Side-chain replacements in a nanobody directed against a tick microplusin

A tyrosine on one of the helices of the putative microplusin from Ixodes stood out at the site studied here, among leucines, cysteines and several charged residues. All structures and binding effects described below were computed, and none should be taken as an experimental finding.

The target sequence was: MKALLFTMTALLLCYSSVSLDYCELEYPDLHKWAVCVGLHSSVNLRTRILEVGKTLSCRNFLCTFGKFCLEGSPDMVLPVHFTAERIAELVTLWKECNLGN

The starting nanobody was: QVQLQESGGGLVQPGGSLRLSCAASGSIDSSFRLGWYRQAPGKQRELVAAITAGGSTKYADSVKGRFTISRDNAKNTVYLQMNSLKPEDTAVYYCTAANYEELTRYWGQGTQVTVSS

This is the structural model for those sequences.
Amino acid sequence: MKALLFTMTALLLCYSSVSLDYCELEYPDLHKWAVCVGLHSSVNLRTRILEVGKTLSCRNFLCTFGKFCLEGSPDMVLPVHFTAERIAELVTLWKECNLGN
Amino acid sequence: QVQLQESGGGLVQPGGSLRLSCAASGSIDSSFRLGWYRQAPGKQRELVAAITAGGSTKYADSVKGRFTISRDNAKNTVYLQMNSLKPEDTAVYYCTAANYEELTRYWGQGTQVTVSS
Repeated sequence: MKALLFTMTALLLCYSSVSLDYCELEYPDLHKWAVCVGLHSSVNLRTRILEVGKTLSCRNFLCTFGKFCLEGSPDMVLPVHFTAERIAELVTLWKECNLGN
Repeated sequence: QVQLQESGGGLVQPGGSLRLSCAASGSIDSSFRLGWYRQAPGKQRELVAAITAGGSTKYADSVKGRFTISRDNAKNTVYLQMNSLKPEDTAVYYCTAANYEELTRYWGQGTQVTVSS
């Protein structure tokens, strides 16, 4: 079925080929992405970002993602804080927010 | 306030090596992610390598295994060792220092690397 094949294909693309290089954005674009994540993320993902942000003494997502960049690259840091499902959502939002959606 | 000065660029034959250095004036602390970008004529500037104060590194796929970024926090200096150079590595290489506490980014003036026979 198309839905099942699409789901497996999306998982493979999330794992193997798509890079979340938000650390390489200019700060205005990083800010736009952080805002877009806040507006369009699921409750599950948004709640987890807020939890991690509290441990970093951050009051917004821009601060949280910025401090992740001081820990390391996103491919190394995001698995420390997020499940694979949450990372897949972040990858989807990267495409949607970064493309002007 | 941070000023960045690159050195070590030049003309080299394919397969050769170069070592770029970038000295920072002013305070560089653990709030800074340091790195190298490059821009070839007619192309967008692209990440080459980045490094955190703790030593975590990131490389562009096109340079993995050939380039090594390193950082001397005591000297406020970041290095890029470039081995097995190819003509497609020809670009202006820019040092950058990105502060994620203050949300400021500094750039050097760039150094030309040319890989040609």

Numbering runs sequentially along each chain and follows no antibody scheme. In the starting model, the binder's CDR3 lay against the target's Tyr27, with Tyr100 also covering the target's Gly66, Cys69 and Leu70. The binder's Arg33, Arg45 and Glu101 formed salt bridges with the target's Glu24, Glu26 and Lys67, respectively. Each mutant was made from, and compared with, the current lead, initially this design.

With R33Y in CDR1, predicted binding deteriorated sharply relative to the current lead. Arg33 had paired with the target's Glu24, hydrogen-bonded to the Cys69 backbone and rested against Cys23 and Cys69. The mutant could not be placed reliably, perhaps because tyrosine lacks the charge that complemented Glu24.

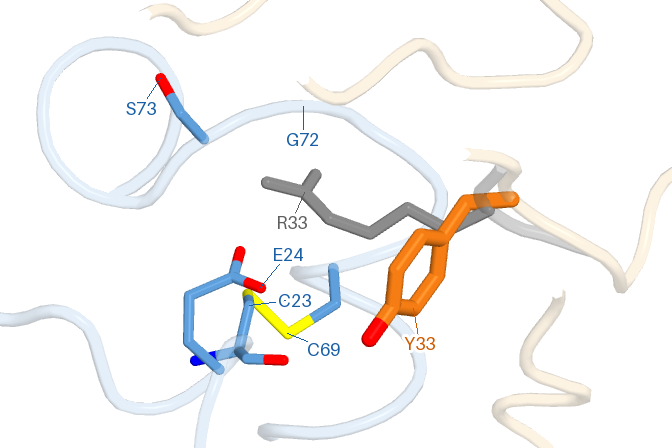
R33Y overlaid on the lead's pose near target Cys23, Glu24 and Cys69, with the old side chain gray, the new one orange and target residues blue. Only one of the repeated predictions is pictured each time, with dashes for its possible hydrogen bonds; the text goes by what most predictions agree on, which may be fewer bonds.

The mutant combining F32E in CDR1 and E101T in CDR3 was predicted to be a much worse binder. Phe32 had only grazed the target's Leu70, whereas Glu101 had paired with Lys67. No dependable complex emerged. Losing the salt bridge or placing a charge near the leucine could each have contributed.

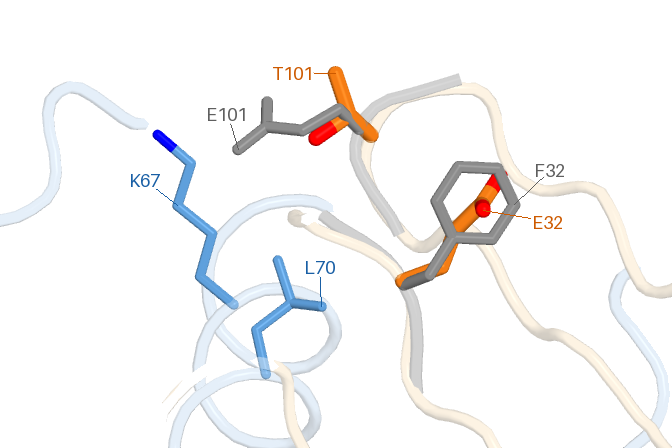
F32E and E101T with target Lys67 and Leu70.

With S31I present in CDR1, the binder's modelled hold loosened greatly. Ser31 had made only marginal contact with the target's Leu70, yet the isoleucine mutant found no convincing placement. The contacts did not explain so large an effect.

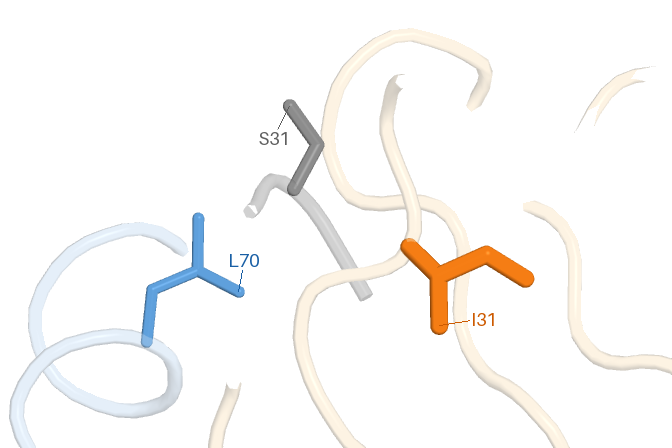
S31I overlaid on the lead's pose beside target Leu70.

Computed binding after S30W in CDR1 and T104F in CDR3 was weaker. Tryptophan, like serine, scarcely reached the target's Leu70, and position 104 kept its backbone hydrogen bond to Tyr27. Elsewhere, the binder's Tyr100 gained packing against Leu30, while Arg33 lost its bond to the Cys69 backbone. The added bulk apparently brought little, although neither replacement could be singled out.

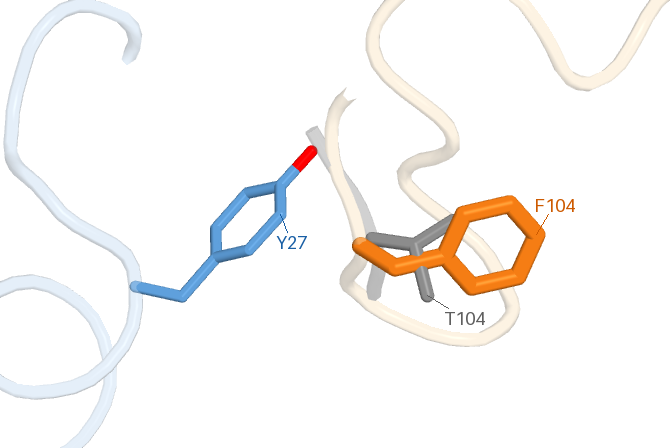
T104F beside target Tyr27.

For S30A alone, predicted binding persisted essentially unchanged. Alanine remained at the fringe of the target's Leu70, suggesting that the serine hydroxyl was dispensable. The salt bridge from the binder's Arg45 to Glu26 disappeared without evident cost, and the lead was retained.

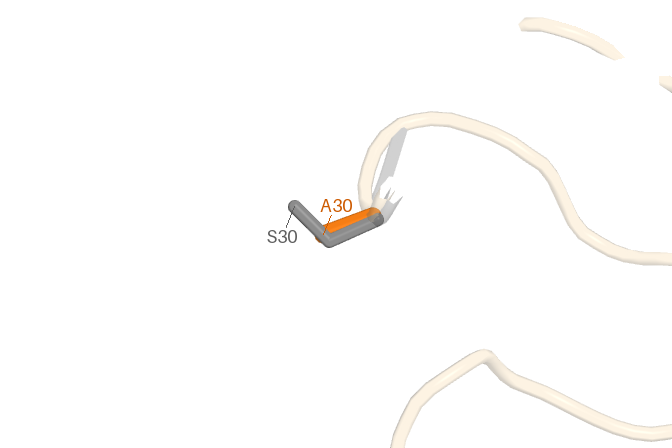
S30A, with no target residue close enough to be drawn.

The mutant carrying T52E in CDR2 and R105Y in CDR3 was a far poorer binder in the model. Thr52 had rested on the target's Leu70, and Arg105 had hydrogen-bonded to the Cys23 backbone. The new complex was too uncertain to interpret. A carboxylate would suit a leucine surface poorly, but the two effects were not separated.

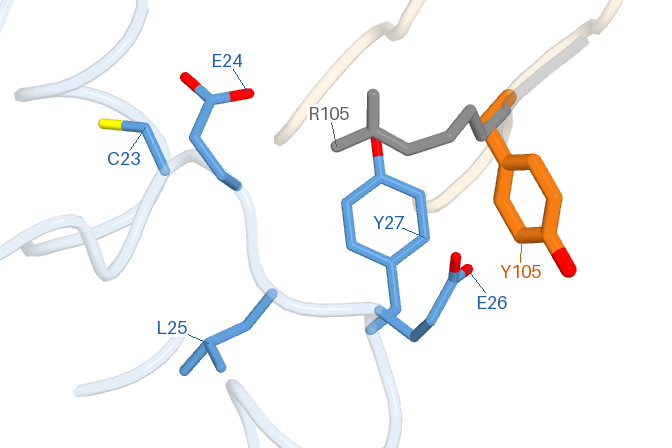
R105Y overlaid on the lead's pose near target residues Cys23 to Tyr27.

Once A98R and T104Y were present in CDR3, the predicted hold tightened. Ala98 had hardly reached the target's Tyr27; arginine lay against it, hydrogen-bonded to it and also bonded to the Cys23 and Leu25 backbones. Its length and multiple hydrogen-bond donors plausibly suited this polar stretch. Tyr104 simply preserved the backbone bond to Tyr27. The binder's Arg105 took over the Glu26 salt bridge from Arg45, and Tyr100 and Glu101 gained packing, while Arg33 released Cys69. This double mutant became the current lead.

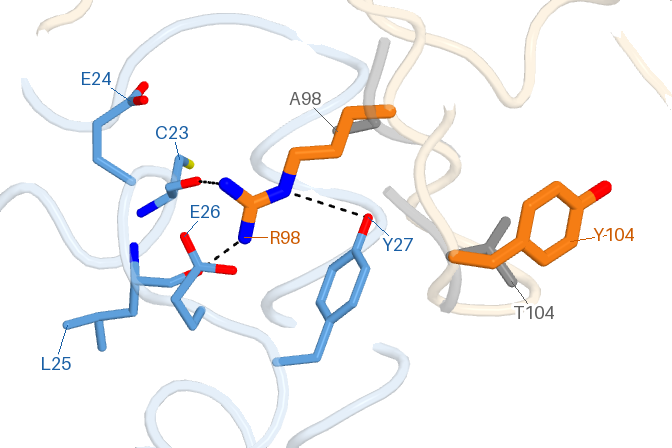
A98R and T104Y with target residues Cys23 to Tyr27.

Modelled binding after S56A in CDR2 and Y100F in CDR3 was stronger. Position 56 remained peripheral, near the target's Glu71 and Gly72. Phe100 gave up the tyrosine's hydrogen bond to the Cys23 backbone and its contact with Leu30, but still covered Cys23, Tyr27, Gly66, Cys69 and Leu70, a largely nonpolar surface suited to a plain ring. The binder's Arg98 gained a salt bridge to Glu24, while Glu101 left Leu70 and Tyr104 lost its backbone bond. Both replacements were carried forward, their individual contributions unresolved.

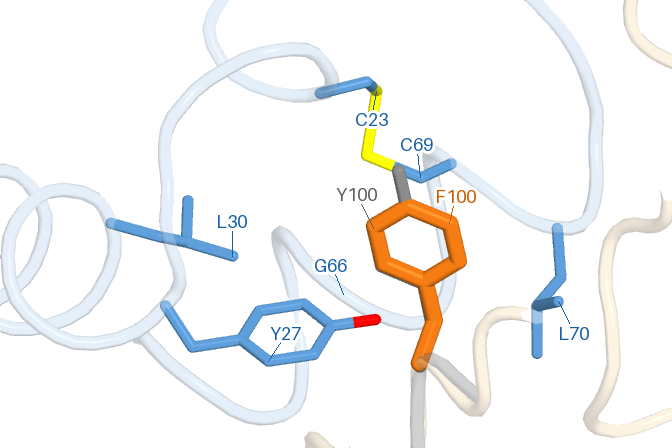
Y100F with target Cys23, Tyr27, Leu30, Gly66, Cys69 and Leu70.

With F100K and E101G in CDR3, predicted binding deteriorated severely. Phe100 had occupied the nonpolar patch beside the target's Tyr27, and Glu101 had leaned on Lys67. No credible arrangement remained. Lysine probably matched that patch badly, and glycine may also have made the loop too flexible.

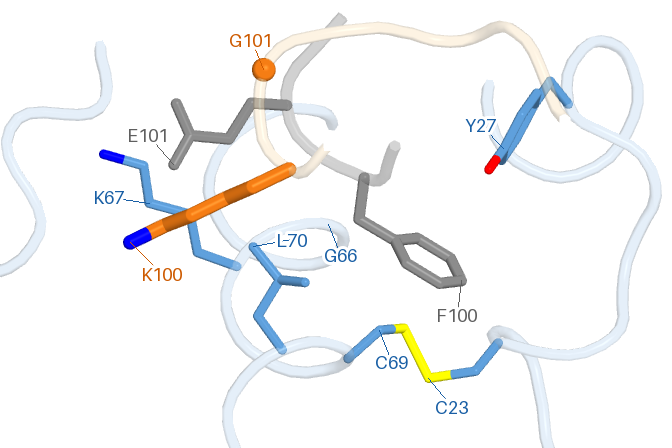
F100K and E101G overlaid on the lead's pose near target Tyr27, Lys67 and Leu70.

The mutant with R33K in CDR1 and N99S in CDR3 was computed to be a much worse binder. Arg33 had paired with the target's Glu24, and Asn99 had bonded to Tyr27 through its backbone. Although lysine kept the charge and serine the backbone, the complex could not be modelled with confidence. Arginine's geometry may have mattered, or asparagine may have supported the loop.

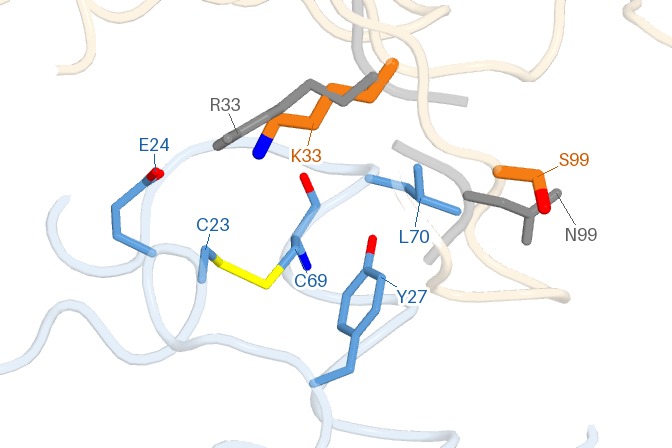
R33K and N99S overlaid on the lead's pose near target Glu24 and Tyr27.

With L103F present in CDR3, the binder's predicted grip tightened. Leucine had contacted the target's Tyr27 and Leu62; phenylalanine kept both and extended to Leu30 and Gly66, while the binder's Phe100 regained Leu30. The larger ring seemed to fill this hydrophobic surface more completely, and the mutant became the current lead.

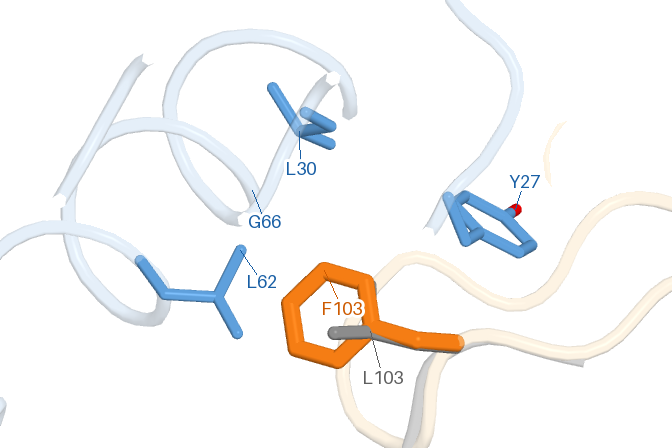
L103F with target Tyr27, Leu30, Leu62 and Gly66.

Computed binding after F32Y in CDR1 was about the same. Either ring merely brushed the target's Leu70, and the added hydroxyl found no partner on the target. Phe32 was kept.

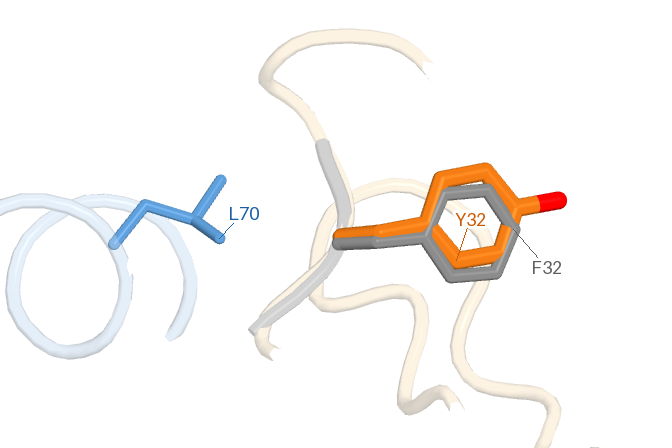
F32Y beside target Leu70.

For the reversion Y104T in CDR3, predicted binding remained much as it was. Both side chains lay at the margin of the target's Tyr27. This suggested that Arg98 had supplied most of the earlier joint gain, although the background had since changed. Tyr104 stayed in the lead.

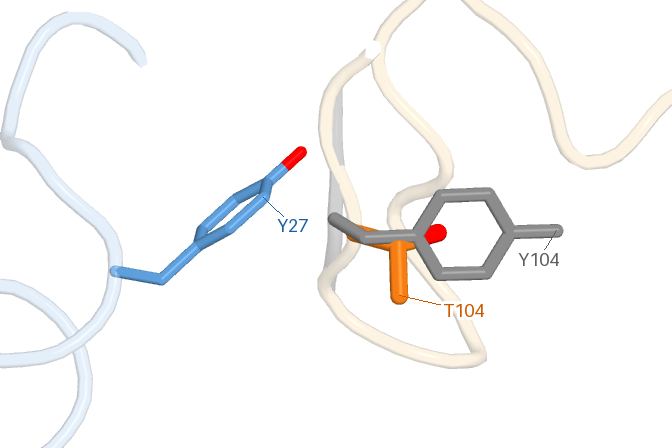
Y104T beside target Tyr27.

The K58R mutant, altered in CDR2, was about as good a binder as the current lead in the model. Lys58 by then paired with the target's Asp21 and lay against Glu24; arginine kept only the salt bridge. Either cation appeared adequate, and lysine was retained.

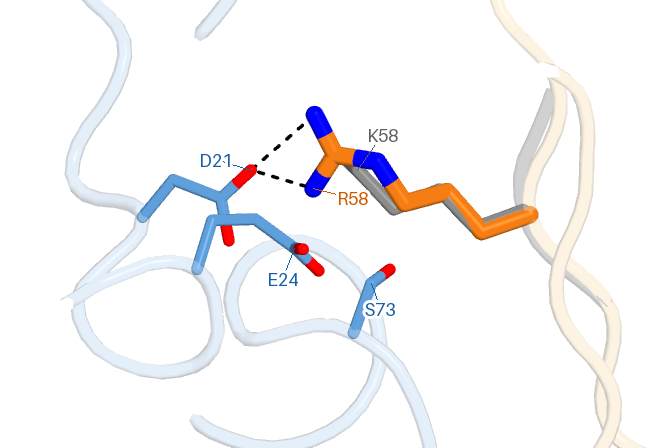
K58R with target Asp21, Glu24 and Ser73.

With R105H present in CDR3, the modelled hold stayed roughly level. Arg105 now only skirted the target's Glu26 and Tyr27, as did histidine, so there was apparently little to lose. The replacement was not adopted.

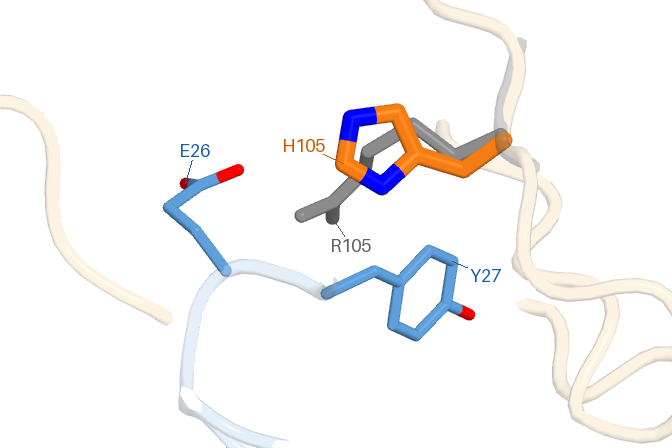
R105H with target Glu26 and Tyr27.

Predicted binding after S31W in CDR1 and Y104D in CDR3 was far weaker. Trp31 made new contact with the target's Lys67 and Leu70, but Asp104 lost even the tyrosine's slight touch on Tyr27. The binder's Arg98 also lost its interactions with Glu24 and Tyr27. The aspartate may have diverted that arginine, although bulk at position 31 was also suspect, given the isoleucine result.

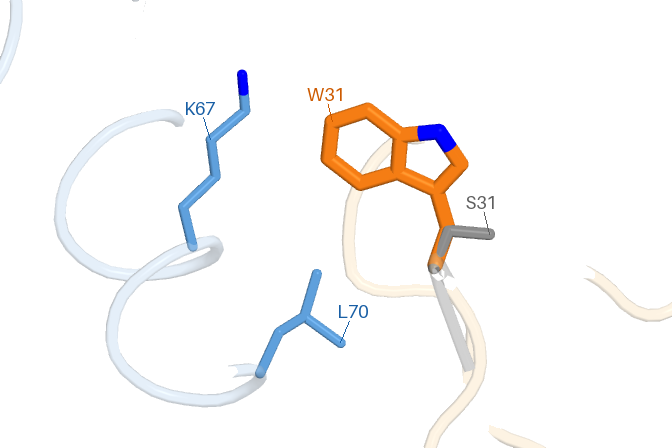
S31W with target Lys67 and Leu70.

For F100R in CDR3, computed binding deteriorated drastically. Phe100 had spanned the target's Cys23, Tyr27, Leu30, Gly66, Cys69 and Leu70, and the arginine mutant yielded no trustworthy complex. Together with the lysine mutant, this suggested that the patch accommodated positive charge poorly.

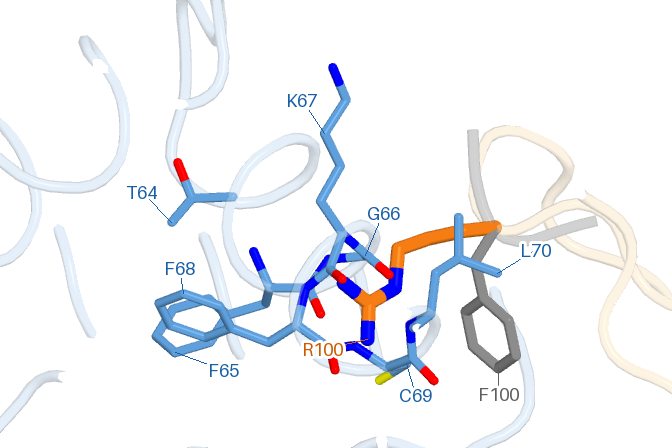
F100R overlaid on the lead's pose near target Gly66, Lys67, Cys69 and Leu70.

The best design overall carried S56A, A98R, Y100F, L103F and T104Y. Its interface was modelled with confidence, and it was predicted to bind far better than the starting nanobody.

Its sequence was: QVQLQESGGGLVQPGGSLRLSCAASGSIDSSFRLGWYRQAPGKQRELVAAITAGGATKYADSVKGRFTISRDNAKNTVYLQMNSLKPEDTAVYYCTARNFEEFYRYWGQGTQVTVSS

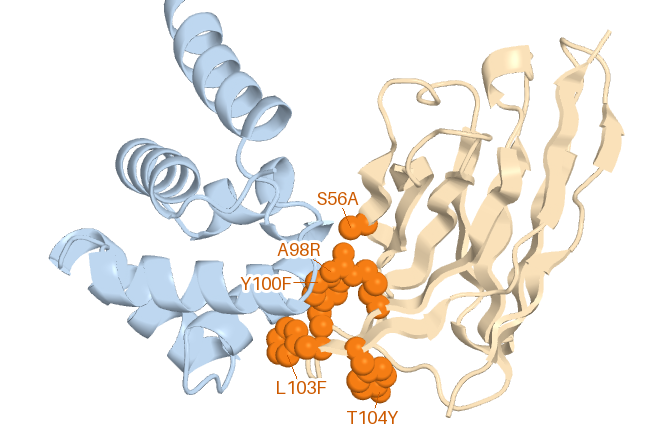
The final complex, with the target pale blue, the binder pale orange and the side chains that differ from the start shown as orange spheres.

The predictions favored aromatic rings at binder positions 100 and 103, covering the target's nonpolar surface around Tyr27, Leu30, Leu62, Gly66 and Leu70. Beside that surface, they favored arginine at 98, engaging Tyr27, Glu24 and the neighboring backbone, and arginine at 33, also paired with Glu24. Lysine or arginine at 58 complemented Asp21. The binder's Tyr37, Thr52, Asn99 and Glu101 completed the interface and seemed worth preserving, though none was tested alone. Conservative changes at 30 and 32, threonine at 104 and histidine at 105 were tolerated. The predictions argued against positive charge at 100, replacement of Arg33 and bulky residues at 31, and, less certainly because they came in pairs with other replacements, against acidic residues at 32, 52 and 104.